The target is a TetR family transcriptional regulator C-terminal domain-containing protein from Paenibacillus.

Target sequence: MLQRYLDSLIDTALNNETGRRGCFIANTAMELGAVDLEISRRFEVFTSDMEIAFYRFLMRAQELGKLKAGRDIRETARFLVATRHGFYVLAKTATDRKVMEDTAKVVISAVFG

Starting minibinder sequence: SDDEEEAEALDAAIERRIYREYRALLREIRRRGGPDMAKQLVLAGIEFQRRLFLFRVAAARRHA

A model of the two together, with the target as the first chain:
Amino acid sequence: MLQRYLDSLIDTALNNETGRRGCFIANTAMELGAVDLEISRRFEVFTSDMEIAFYRFLMRAQELGKLKAGRDIRETARFLVATRHGFYVLAKTATDRKVMEDTAKVVISAVFG
Amino acid sequence: SDDEEEAEALDAAIERRIYREYRALLREIRRRGGPDMAKQLVLAGIEFQRRLFLFRVAAARRHA
Repeated sequence: MLQRYLDSLIDTALNNETGRRGCFIANTAMELGAVDLEISRRFEVFTSDMEIAFYRFLMRAQELGKLKAGRDIRETARFLVATRHGFYVLAKTATDRKVMEDTAKVVISAVFG
Repeated sequence: SDDEEEAEALDAAIERRIYREYRALLREIRRRGGPDMAKQLVLAGIEFQRRLFLFRVAAARRHA
């Protein structure tokens, strides 16, 4: 599941309409979110939805005995949210797919590894 | 299996609909213009990314 999701994320982040040159959320939301309450609230909802979704995935992985020993589900969910935003930041710098795939390997290892 | 192929085809159609609705919203925001256009484009982008994220996680769970 996580590998499949990360592959989809990389595809979206590198797409010219949704990541590289389209409406890129991370930088704009940080600057406008500091001064615009509606943007800040919408970004918080998005962040919360991501954390909840990752939390549910990690809870199932823990039930199946697949998480690396000592992993806290909530901390790991927050790490995945930060990582998701990081892929979009990397995509803005014309990063090739290999760089993002290398990052995804480390993410998988940190969660399961 | 045929059930997995049908599920993947449905997922692809839903994803295409999410993209299509986003593009249509962007076109309407740009057509309307005005001083709030940049803000409206950002809000549309956040909602699109939220919808796409939730869909892809749900799809990945169905195929897990």

All structures and outcomes described here are model predictions rather than experimental results.

The predicted effect of F53A+V57S on affinity is detrimental. In the binder's second helix, Phe53 lies against the target's Tyr5, Phe46, Met50, Ala53 and Phe54, while Val57 rests on target Tyr5. The smaller alanine and serine only graze this largely hydrophobic surface. Lost nonpolar contact is a plausible cause, although it cannot be assigned to either mutation alone. The starting sequence remains the working design.

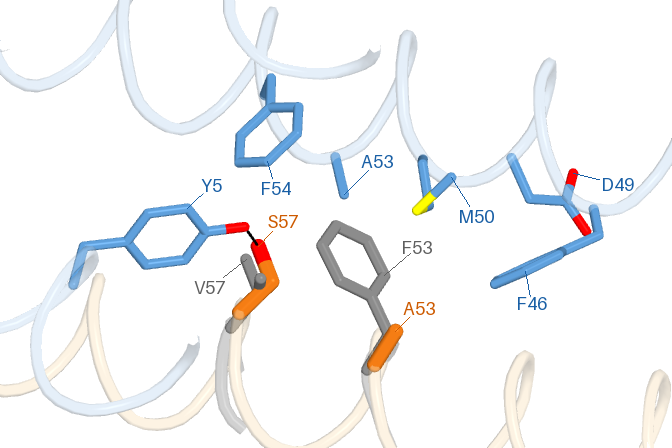
F53A+V57S near target Tyr5, Phe46, Met50 and Phe54, with old side chains in gray, new ones in orange and target residues in blue. Here and below, any dashes link polar atoms that lie close in one sampled model; the text counts only contacts that most of the models share.

Against the target, R50Y+A60T is expected to make a worse binder. Binder Arg50, also in the second helix, lies on target Phe46 and forms a salt bridge with target Asp49. Tyrosine keeps both neighbors but replaces the charge pair with a hydrogen bond. Thr60 gains contact with target Met1, while the binder's Ile46 and Val57 lose their hold on target Phe46 and Tyr5, respectively. Either the missing salt bridge or this rearrangement could be responsible, and neither mutation is kept.

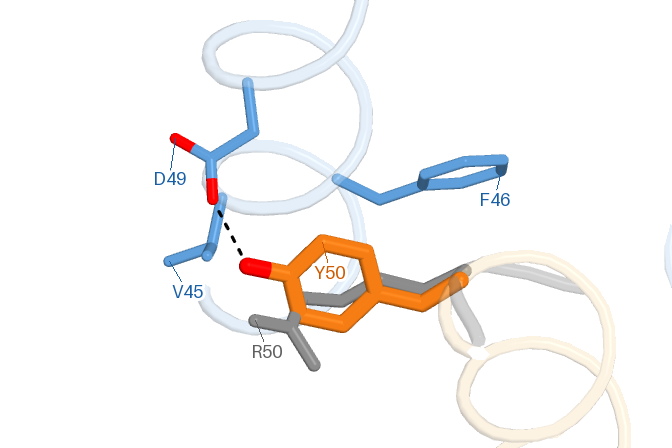
R50Y with target Val45, Phe46 and Asp49.

Computed against the working design, Q49H+A64D leaves binding about the same. Binder Gln49, midway along the second helix, touches target Phe46 and Tyr88 and hydrogen-bonds to Arg84 and Tyr88. Histidine preserves all but the bond to Tyr88. At the binder's C-terminus, Asp64 adds a hydrogen bond to the backbone of target Met1. The loss and gain may cancel, or both may be minor. The pair is not retained.

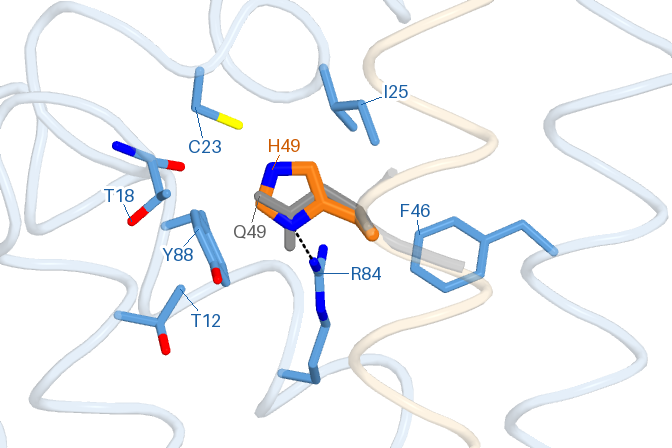
Q49H among target residues including Phe46, Arg84 and Tyr88.

Evaluation of V42I+F53A places its predicted binding above that of the working design. Early in the second helix, binder Val42 contacts target Thr28 and Ile39, whereas the longer isoleucine reaches Ile25, Ala29 and Ile39, a nonpolar group well suited to it. Binder Ala53 keeps only target Phe46 and Met50 from the phenylalanine's contacts. Nearby, however, binder Leu54 now meets target Asp49 and binder Val57 meets target Ala53, and in the first helix Glu8 gains a salt bridge to target Arg4.

Removing the ring may let the helix settle differently, provided Val57 is there to cover the adjacent surface, which would fit the poorer result of F53A+V57S. Isoleucine might instead be compensating for a costly alanine, since neither mutation is tested alone. Both are carried forward in the new working design.

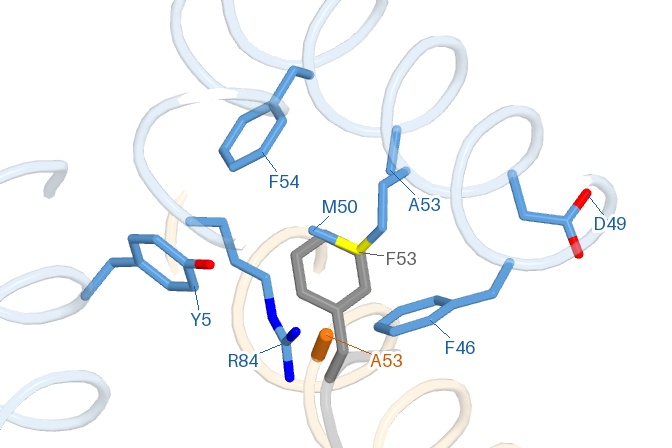
F53A with target residues including Tyr5, Phe46, Met50 and Phe54.

The H63R mutant looks, in the model, like an even trade. Binder His63, at the end of the second helix, only brushes target Arg4. Arginine makes fuller contact but brings two positive charges together, which may offset any benefit. Histidine stays.

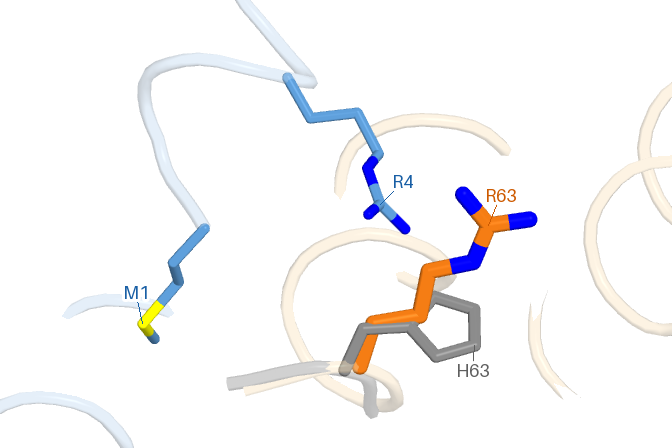
H63R beside target Met1 and Arg4.

E47K+F48E is predicted to make the design bind the target far worse. In the middle of the second helix, binder Glu47 forms a salt bridge with target Arg42, and binder Phe48 rests on target Thr18. The variant cannot be placed on the target with confidence, so its contacts are unknown. Chemically, lysine would put a positive charge near Arg42, and glutamate would replace a nonpolar ring with a charged group. Either could be damaging, and both are discarded.

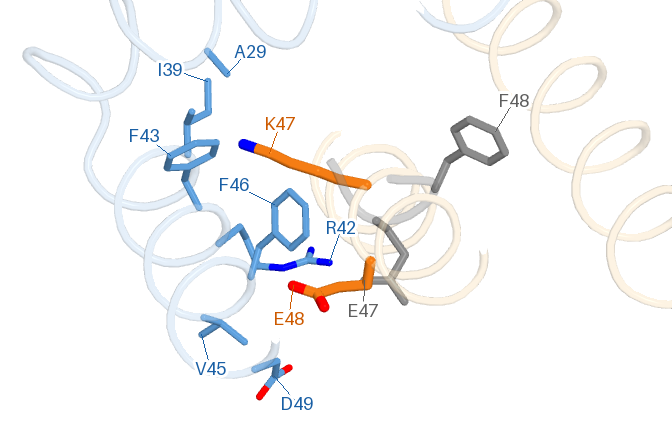
E47K+F48E overlaid on the working design's pose, with target residues including Arg42, Phe43 and Phe46.

For E8Q, essentially no effect on affinity is expected. Glu8, in the binder's first helix, pairs with target Arg4, and the neutral glutamine retains only a glancing contact. This salt bridge therefore seems to contribute little, perhaps because water competes well for the two charges. The working design is unchanged.

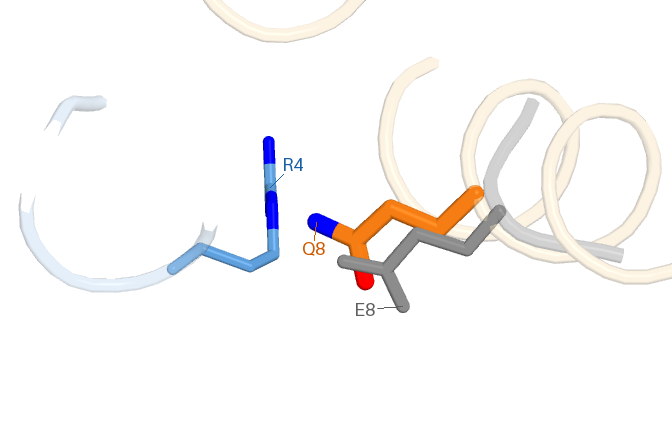
E8Q beside target Arg4.

A60Y+R61E makes for a far worse binder in the prediction. Late in the second helix, binder Ala60 now sits against target Phe57, and binder Arg61 lies along target Arg56, Phe57 and Arg60. The tyrosine contacts target Arg4, Tyr5 and Ser8 instead, while the glutamate scarcely reaches arginine's former partners. An acid might seem a natural match for two target arginines, but no salt bridge forms. The long arginine side chain may be valuable for the surface it covers, or tyrosine may be too bulky here. Both mutations are rejected.

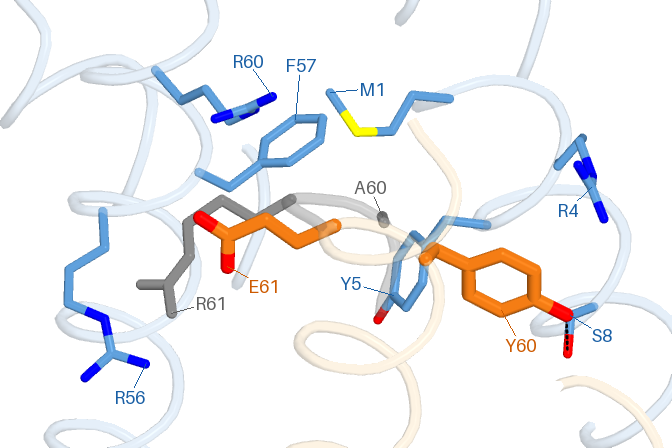
A60Y+R61E with target residues including Arg4, Tyr5, Arg56, Phe57 and Arg60.

Compared with the working design, E8D is computed to be roughly neutral for binding. Aspartate keeps the negative charge at this first-helix position but is one carbon shorter, and the salt bridge to target Arg4 dwindles to a marginal contact. As with glutamine, the loss appears to cost little. Glu8 is left in place.

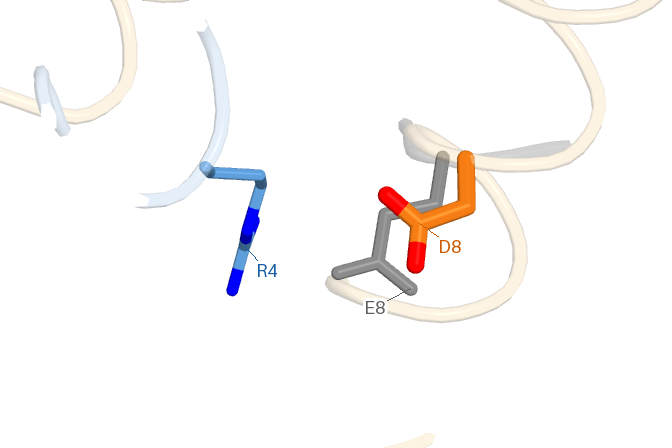
E8D beside target Arg4.

Assessment of F48T puts its predicted binding below that of the working design. Binder Phe48 covers target Thr18, whereas threonine makes no lasting contact with the target. The neighboring binder Gln49 also loses both its packing and its hydrogen bond with target Tyr88, and binder Arg56 loses its bond to the backbone of target Ser8. This single mutation suggests that the ring supports the interface beyond its own contact, and its removal may also have contributed to the result of E47K+F48E. Phenylalanine is retained.

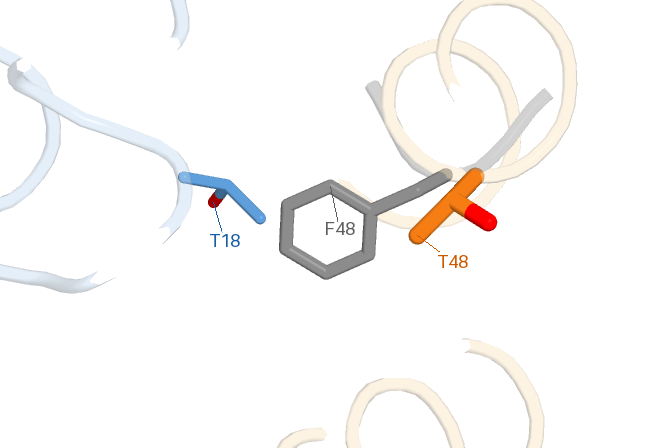
F48T beside target Thr18.

The modelled E4K mutant looks much like the working design in binding strength. Position 4 lies near the start of the binder's first helix, and neither glutamate nor lysine engages the target consistently. That probably explains why reversing the charge is tolerated. The mutation is not adopted.

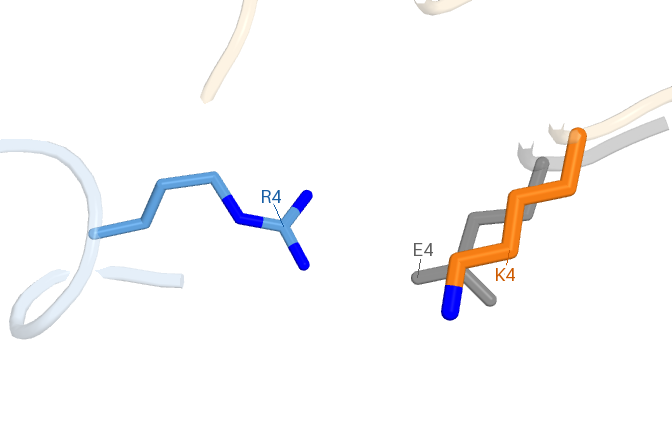
E4K with target Arg4.

With L43R+R56G, the design is expected to bind far worse. Binder Leu43 nestles against target Glu38, Ile39 and Arg42. Further along the second helix, binder Arg56 contacts target Tyr5 and Ser8 and hydrogen-bonds to the Ser8 backbone and to Thr12. No reliable bound arrangement emerges for the variant. Arginine at position 43 would bring positive charge close to target Arg42, while glycine would remove the side chain's hydrogen bonds and could loosen the helix. Their shares of the loss are unresolved, and neither is kept.

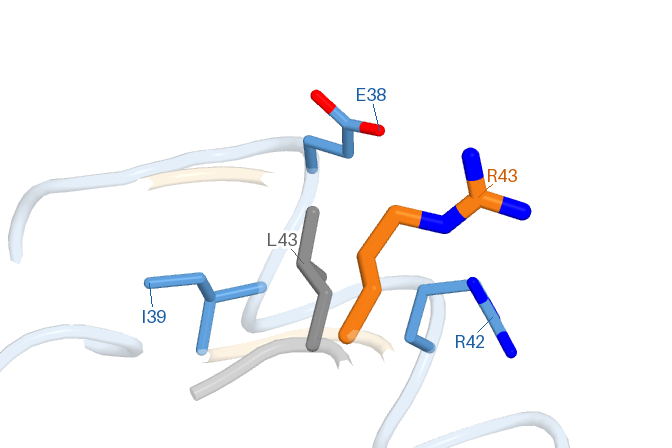
L43R overlaid on the working design's pose, with target Glu38, Ile39 and Arg42.

The computed effect of A64L on affinity is beneficial. The binder's terminal Ala64, just beyond the second helix, only skims target Arg60, Leu64 and Lys66. Leucine settles against target Phe57, Arg60 and Ala61, and its backbone hydrogen-bonds to target Lys66. The larger aliphatic side chain probably buries nonpolar surface that alanine cannot reach, helping to anchor the end of the chain. A64L joins the working design.

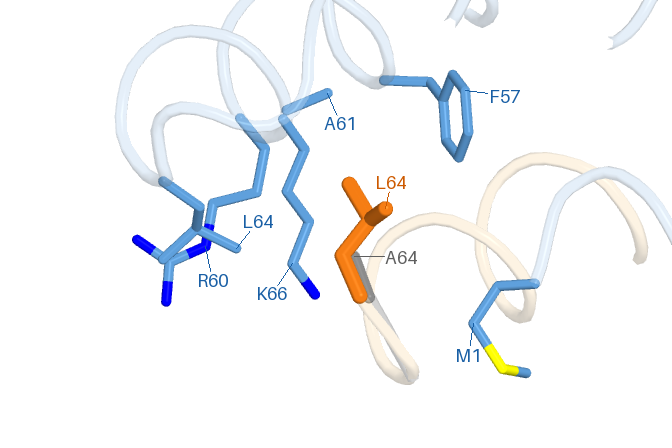
A64L with target residues including Phe57, Arg60, Ala61 and Lys66.

Against the target, L10E+E15D is predicted to give a largely unchanged binder. Both positions belong to the binder's first helix and have no persistent target contact before or after mutation. Elsewhere, binder Ile42 gains contact with target Leu32 and binder Leu54 loses target Met50, with no evident net effect. The pair is set aside.

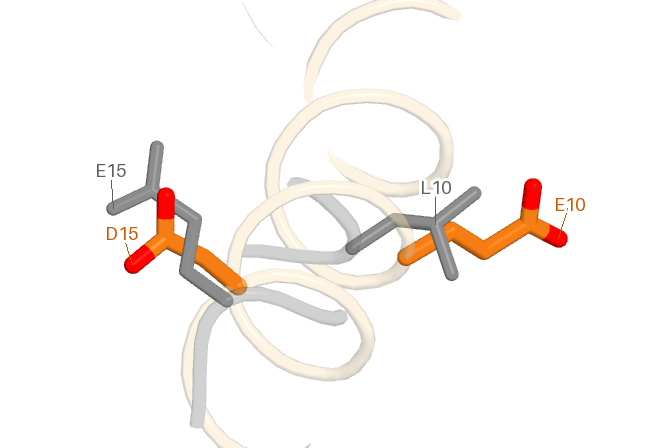
L10E+E15D, with no target residue close enough to be drawn.

Computed binding for L41R is about level with the working design. Binder Leu41, early in the second helix, lightly touches target Ile25, and arginine is similarly tentative against target Phe24. Binder Tyr22 also picks up contact with Phe24. Unlike its two neighbors at 42 and 43, position 41 seems too peripheral for a new charge to matter much. Leucine remains.

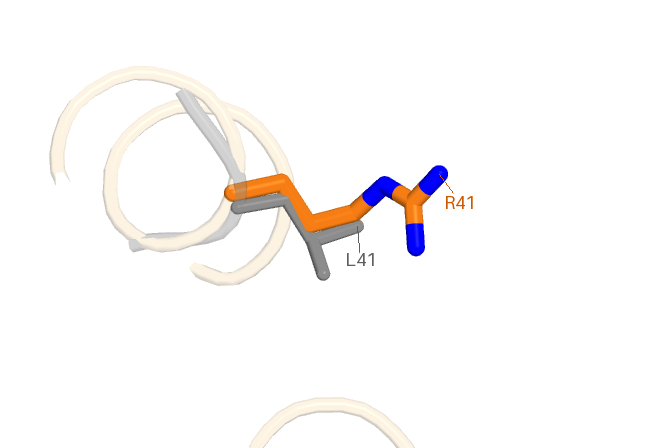
L41R, with no target residue close enough to be drawn.

Modelling of A38P places it on a par with the working design. Neither alanine nor proline at binder position 38 holds any contact with the target. Proline often disrupts helices, but this site lies at the beginning of the second helix, where its rigid backbone is more easily accommodated. The mutation is not carried forward.

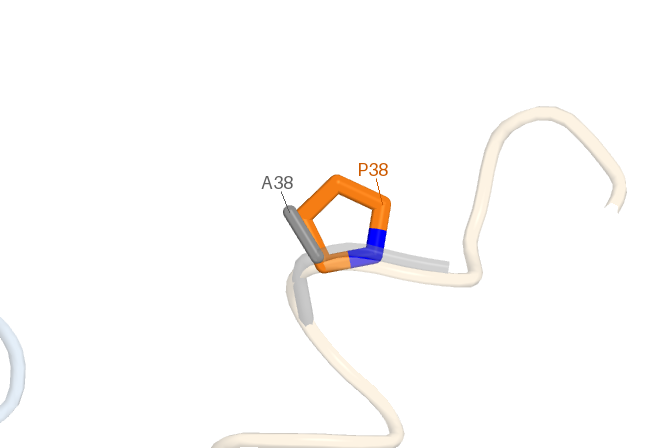
A38P, with no target residue close enough to be drawn.

The best design overall combines V42I, F53A and A64L. Its interface is modelled with confidence, and it is predicted to bind far better than the starting design.

Final sequence: SDDEEEAEALDAAIERRIYREYRALLREIRRRGGPDMAKQLILAGIEFQRRLALFRVAAARRHL

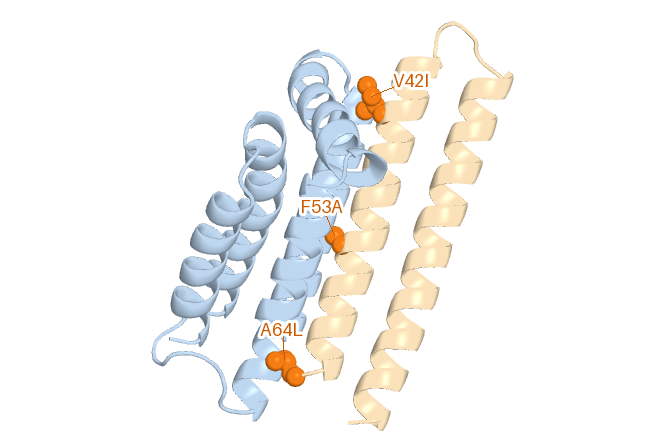
The final complex, with the target in pale blue, the binder in pale orange and the side chains that differ from the start as orange spheres.

The predictions favor a binder whose second helix lays nonpolar side chains along the target. The clearest single-mutation evidence supports an aromatic ring at binder position 48, over target Thr18, and a leucine-sized hydrophobic residue at 64, against target Phe57, Arg60 and Ala61. Isoleucine at 42, facing target Ile25, Ala29 and Ile39, is favored together with alanine at 53, over target Phe46 and Met50, in a helix that keeps Val57. Binder Leu43 and Ile46 extend this packing across target Ile39, Arg42 and Phe46.

Polar side chains complete the modelled interface, although their individual importance is less certain. Binder Lys39 pairs with target Asp36 and Glu38, and binder Arg50 with target Asp49. Binder Gln49 hydrogen-bonds to target Arg84 and Tyr88, binder Arg56 reaches target Ser8 and Thr12, and binder Arg61 lies over target Phe57 and its flanking arginines.

The predictions argue against small or charged replacements for binder Phe48 and against shrinking 53 and 57 together. On the evidence of paired mutations, they also discourage positive charge at 43 or 47, tyrosine at 50, glycine at 56, and a bulky residue at 60 with an acid at 61. Binder positions 4, 8, 10, 15, 38, 41 and 63 tolerate the substitutions examined but show no predicted gain from them.